User: Which surface of the bacterial NADPH-dependent 7-cyano-7-deazaguanine reductase does this nanobody cover?

Target: MLQFWPRSTRTITDRPRRSHSDMSTLETFPNPQPGRDYEIAIRCPEFTSVCPKTGLPDFGEIRITYVPDARCLELKSLKYYLIDFRNKGIFYEAVTNQILEDLVAACHPRRMTVVGDFSVRGGIATTVTATYPSAHPHRA

Starting nanobody: QVQLQESGGGLVQAGGSLRLSCAASGNPEDRSVLGWYRQAPGKEREFVAAILRDGTTFYADSVKGRFTISRDNAKNTVYLQMNSLKPEDTAVYYCASVRRDYWGQGTQVTVSS

In silico complex, binder last:
Amino acid sequence: MLQFWPRSTRTITDRPRRSHSDMSTLETFPNPQPGRDYEIAIRCPEFTSVCPKTGLPDFGEIRITYVPDARCLELKSLKYYLIDFRNKGIFYEAVTNQILEDLVAACHPRRMTVVGDFSVRGGIATTVTATYPSAHPHRA
Amino acid sequence: QVQLQESGGGLVQAGGSLRLSCAASGNPEDRSVLGWYRQAPGKEREFVAAILRDGTTFYADSVKGRFTISRDNAKNTVYLQMNSLKPEDTAVYYCASVRRDYWGQGTQVTVSS
């Protein structure tokens, strides 16, 4: 039986951008109370990505807290967007920041925090916090 | 907190099968990702399999095709079906709440040639 061999050992047509286009599209809906600041907290306790060094799964919880401006995140699209990370090799620091960037681009909130709370690996537990708007040199 | 009780370990001939069970009780948030790890004498504990609440599964390469993890959310139980067992599968098998770093007491699996 002839085996399938991909002949490309190296496929670097290297577009340094990660594959945003390979991710499920984030959807939004109009904020029903745009005249009021209120906080939405979303917990995603079954987040998984792939460790780039070992190829084994990385388990964690993604927590999203934001104050919507014109639009709110639609949760079904968010679910599929997060599921697409299950096959992506990405470090904790990169994935947490990527999620913040994508969610901010999708819903343009007044503010947002994304926390990645990852399981112990090798005796070390990591929590990554990414915040929008980001601090400028004159802010803490 | 979570309590984890493994059962189903024992002695089995190479090529045989064994099914491990783990009863998981306690805080539902501590049971979102359940899994199995194993440790042979003198070796590091290693990942075997994990299952999410939604049924998505993950396996170590050494057990793919031979082991199947499953869960029954109504019974709060996770299972590891081990087929085509080999002597190198001999180890203490631990049920784990992966996110909370909780472990059961372990169950011995011994595979004789």

Advisor: It covers a patch of strands and loops, with target L56, P57 and F59 bordered by the charged R43, E46, D117 and helical R86. Numbering is sequential along each chain. All structures and binding effects here come from computer prediction, not measurement. Each trial alters the working design, the best nanobody so far, and only improvements carry forward.

User: What does the substitution F58L in CDR2 do?

Advisor: Predicted affinity is lower. Binder F58 lies against target T48, P57 and F59, whereas the leucine variant cannot be placed reliably. The smaller side chain may cover this patch less well.

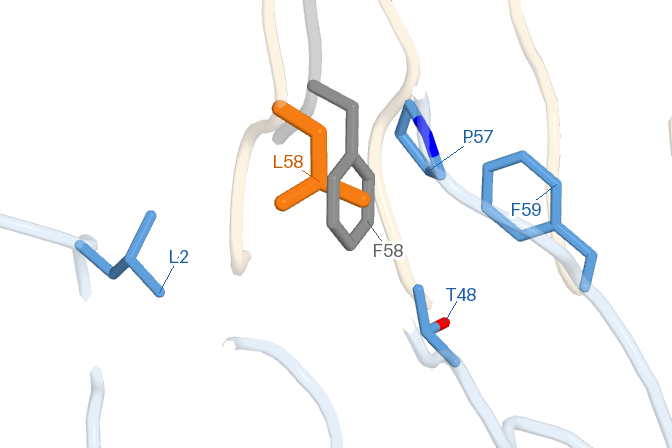
F58L near target T48, P57 and F59, with the old side chain gray, the new one orange and target residues blue. Only one of the repeated predictions is pictured each time, with dashes for its possible hydrogen bonds; the text counts only contacts that most of the models share.

User: What about L52P with R99Y?

Advisor: Predicted affinity decreases sharply, and the binding mode becomes uncertain. Binder L52 rests on target E46 and F59, while binder R99 forms a salt bridge with target D117. Proline restricts the backbone and tyrosine lacks the charge, so either could be responsible.

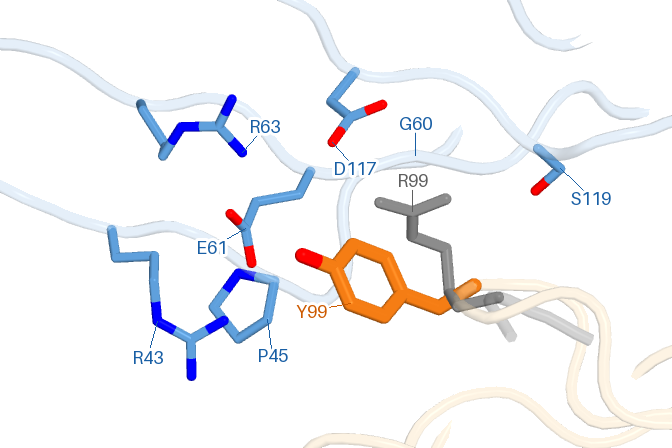
R99Y beside target G60, D117 and S119.

User: And L52F, R53N, R99F and D101S together?

Advisor: They are expected to hurt badly, with no dependable pose. Phenylalanine cannot reproduce the polar bonds from binder R99 to target D117 and S119, though the other substitutions may contribute too.

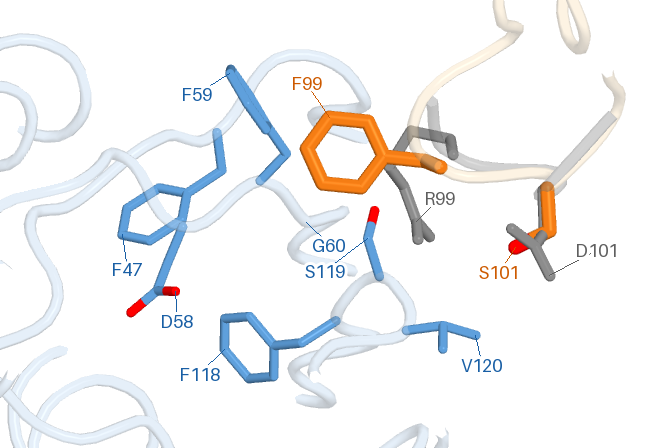
R99F and D101S near target F59, S119 and V120, with the variant overlaid on the earlier pose.

User: How does S32R in CDR1 fare?

Advisor: Predicted affinity is higher. The serine only grazes target P45 and E46, but arginine lies against both and forms a salt bridge with E46. That pairing apparently outweighs having the positive target R43 nearby. S32R enters the working design.

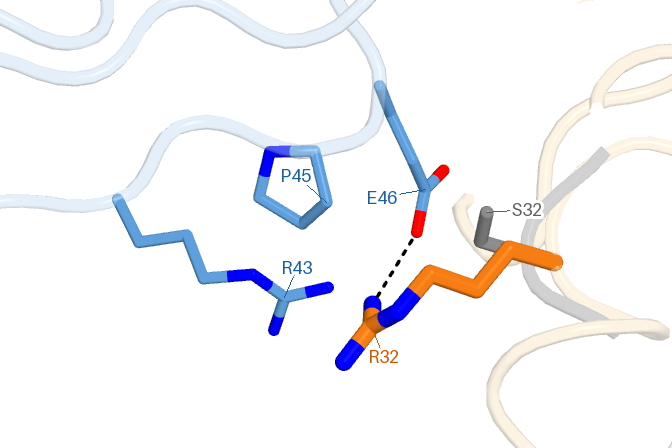
S32R with target R43, P45 and E46.

User: What happens with E29Y and D101S?

Advisor: The pair is computed to be unfavorable. Binder Y29 hydrogen-bonds to target R43 and E61 but gives up the glutamate's salt bridge to R43, while binder position 101 still touches target V120. Binder L52 and R99 also lose contact with target F59. The new hydrogen bonds may not repay those losses.

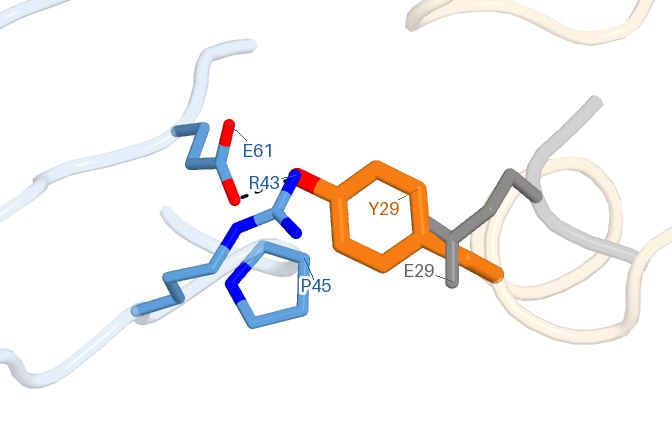
E29Y with target R43, P45 and E61.

User: What of E29D, D54S, T56A and V98I?

Advisor: Predicted affinity is much lower, and no trustworthy pose emerges. The original residues provide a salt bridge to target R43, polar bonds to target R86 and contact with target F59. With all these altered together, the cause is unclear.

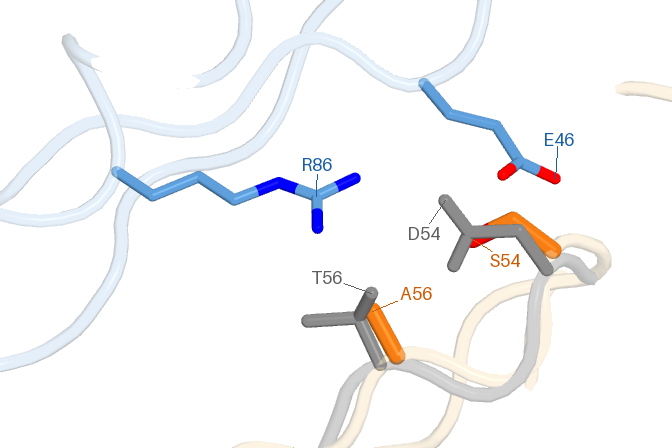
D54S and T56A near target E46 and R86.

User: How about R32Y with F58M?

Advisor: These are computed to be strongly unfavorable, leaving the placement unresolved. Tyrosine cannot form binder R32's salt bridge to target E46, and methionine removes the flat ring lying against target P57 and F59. Either loss could matter.

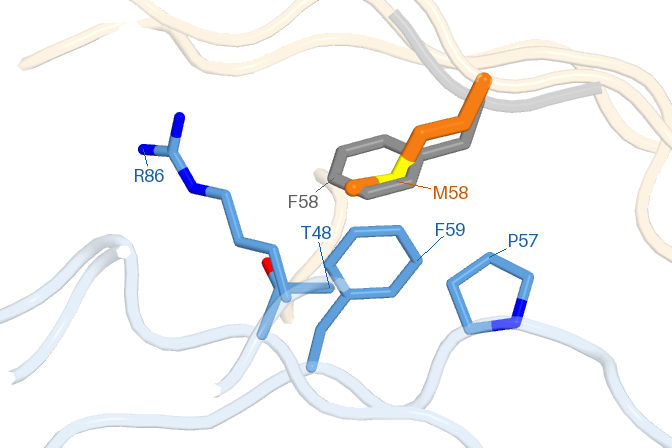
F58M among target T48, P57, F59 and R86.

User: What do E29K, R32P, A50G and R53S do?

Advisor: Predicted affinity decreases greatly. The nanobody shifts, and its positions 29, 32 and 50 lose stable contact, although binder S53 hydrogen-bonds to target E46. Losing the salt bridges to target R43 and E46, along with some cover over target F59, plausibly explains it.

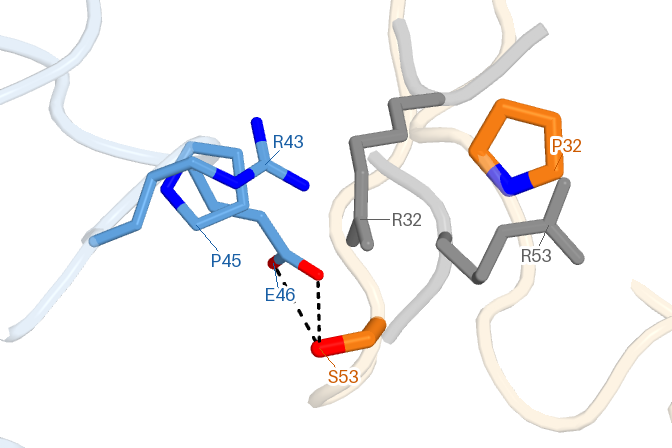
R32P and R53S near target R43, P45 and E46.

User: And T56A with D101G?

Advisor: They are expected to help. Binder A56 loses the threonine's hydrogen bond to target R86, binder G101 no longer holds contact with target V120, and the binder's framework F47 gains contact with target F59. These changes do not clearly explain the gain. Both substitutions carry forward.

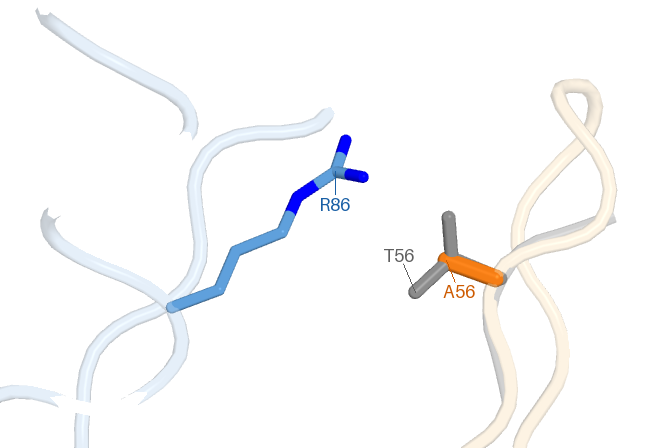
T56A beside target R86, with the old binder overlaid on the new pose.

User: What comes of A50I, L52F, D54E and V98T?

Advisor: Predicted affinity is far lower, with no credible placement. Binder A50, L52 and V98 all touch target F59, so added bulk or polarity may spoil the fit around its ring. The longer acid at binder position 54, beside target E46 and R86, could also contribute.

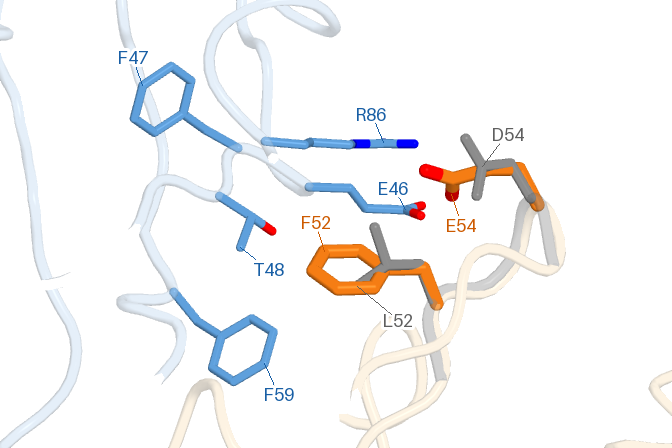
L52F and D54E near target E46, F59 and R86, with the variant overlaid on the earlier pose.

User: What about R31I, D54S, G55L and T57A?

Advisor: Predicted affinity increases. Binder D54 pairs with target R86 but sits near the like-charged target E46. Serine gives up that salt bridge and hydrogen-bonds to E46 instead, while the other substituted positions make no lasting contact. Relieved repulsion is a plausible reason, but D54S is not isolated, and it also appears in an earlier unfavorable combination. All four join the working design.

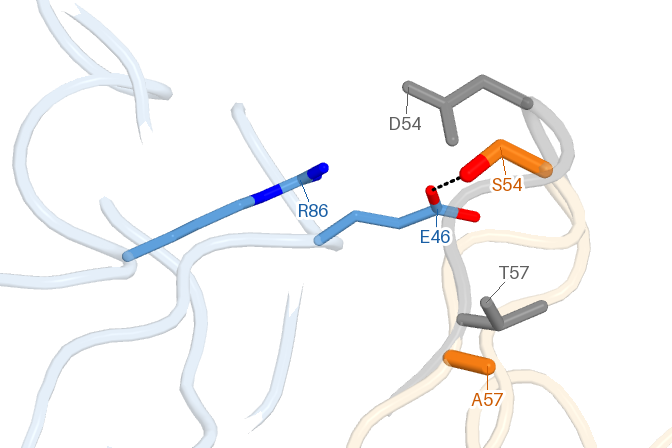
D54S and T57A with target E46 and R86.

User: How does S54H compare?

Advisor: It is expected to hurt considerably. Histidine leans against target E46 but loses the serine's hydrogen bonds, suggesting that a small hydrogen-bond donor suits this spot.

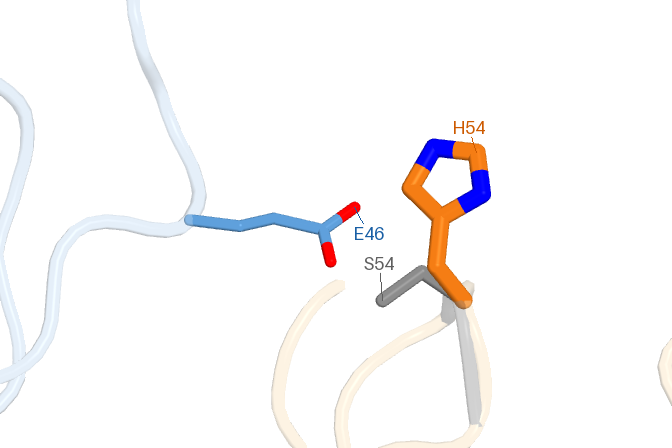
S54H beside target E46.

User: And R100V in CDR3?

Advisor: Predicted affinity is essentially unchanged. Arginine and valine both merely brush target V120, so this side chain seems to matter little. The working design keeps R100.

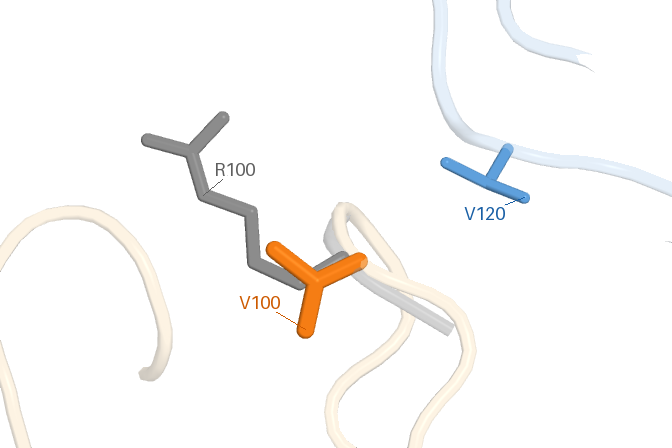
R100V beside target V120.

User: What follows from E29D, L52I, S54N and R99Y?

Advisor: The set is computed to be very unfavorable, and its pose is unreliable. The original residues reach target R43, F59, E46 and D117, respectively. Tyrosine again forfeits the salt bridge to D117, and the shorter aspartate may reach R43 poorly, but the effects cannot be separated.

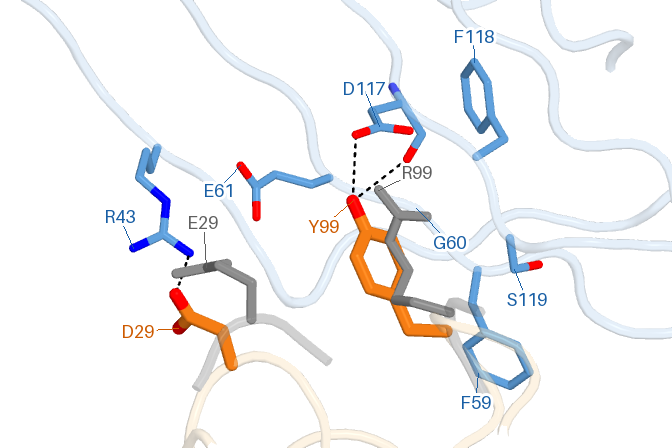
R99Y and E29D near target R43, F59 and D117.

User: What does F58L do in the current working design?

Advisor: Predicted affinity is much lower. Leucine touches the same target residues, T48, P57, F59 and R86, yet the nanobody shifts. The list of contacts does not explain the drop, but both trials of F58L suggest that the ring's size and shape matter.

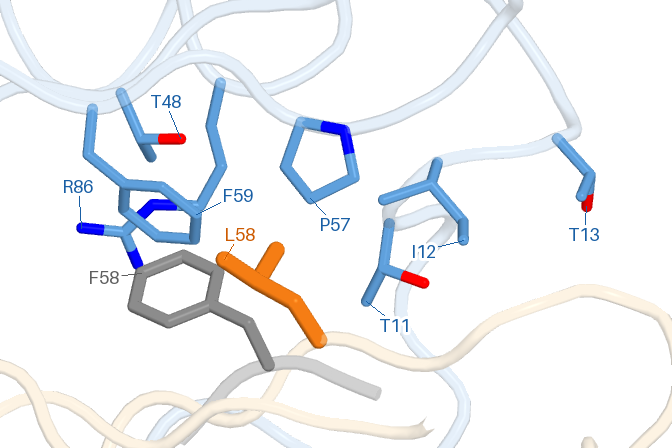
F58L among target T48, P57, F59 and R86.

User: How do A50W and L52H fare?

Advisor: Predicted affinity decreases steeply, and the model finds no convincing pose. Both original residues touch target F59, where bulky tryptophan may not fit and histidine adds polarity.

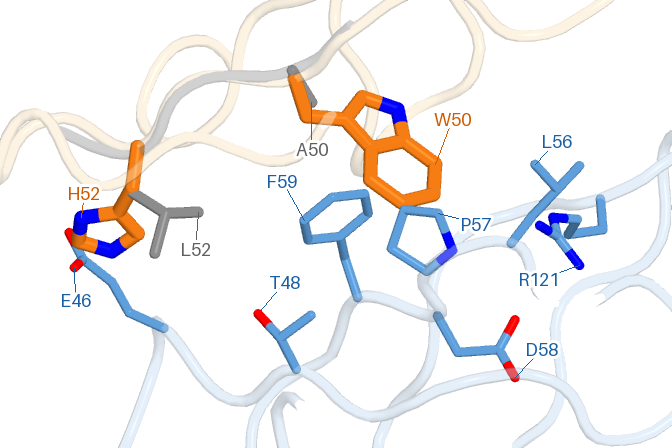
L52H and A50W near target E46, P57 and F59, with the variant overlaid on the earlier pose.

User: And R32G, L52A, S54A and A57T?

Advisor: They are expected to hurt severely, with the placement in doubt. Binder R32, L52 and S54 all engage target E46, whereas binder A57 has no regular partner. Trimming those three side chains probably strips away much of that hold.

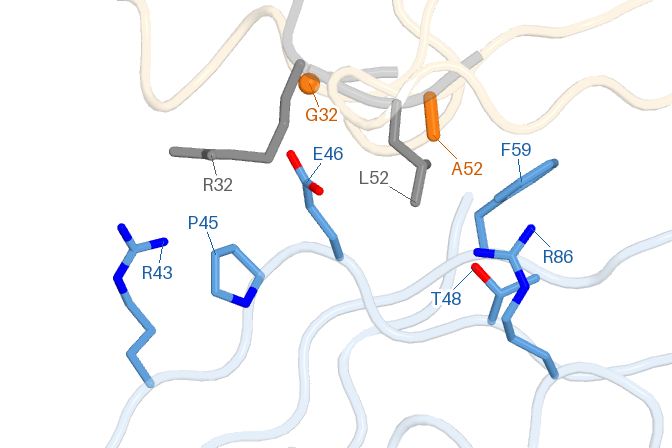
R32G and L52A near target P45, E46 and F59.

User: Which design is best overall?

Advisor: It carries R31I, S32R, D54S, G55L, T56A, T57A and D101G. Its predicted affinity is far higher than the starting nanobody's, and its interface is modelled with confidence.

Final nanobody: QVQLQESGGGLVQAGGSLRLSCAASGNPEDIRVLGWYRQAPGKEREFVAAILRSLAAFYADSVKGRFTISRDNAKNTVYLQMNSLKPEDTAVYYCASVRRGYWGQGTQVTVSS

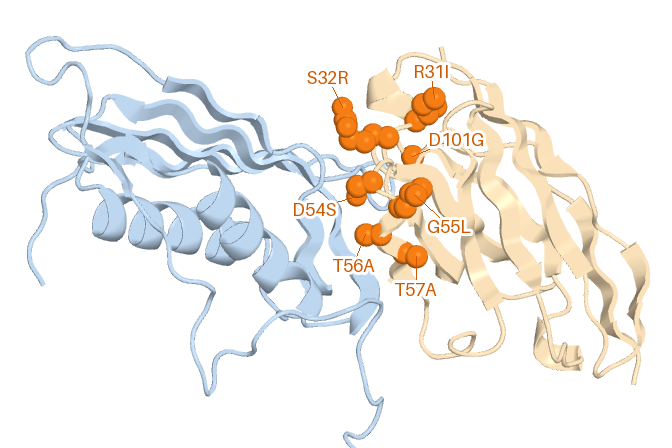
The final complex, with the target pale blue, the binder pale orange and side chains that differ from the start as orange spheres.

User: What does this target want from a binder?

Advisor: The predictions favor a close nonpolar fit over target L56, P57 and F59, supplied by binder V33, F47, A50, L52, F58 and V98. The case for an aromatic ring at position 58 is the most direct, because it is tested alone.

Around that center, they favor complementary polar groups: binder R32 and the small, neutral S54 at target E46, binder E29 at target R43, and binder R99 at target D117. Support for E29 and R99 comes only from combined substitutions.

The predictions argue against leucine at binder position 58 and histidine at 54 and, less directly, against reshaping binder A50 or L52 or giving up the final design's salt bridges. Binder position 100 appears tolerant, and the starting polar bonds to target R86 appear dispensable.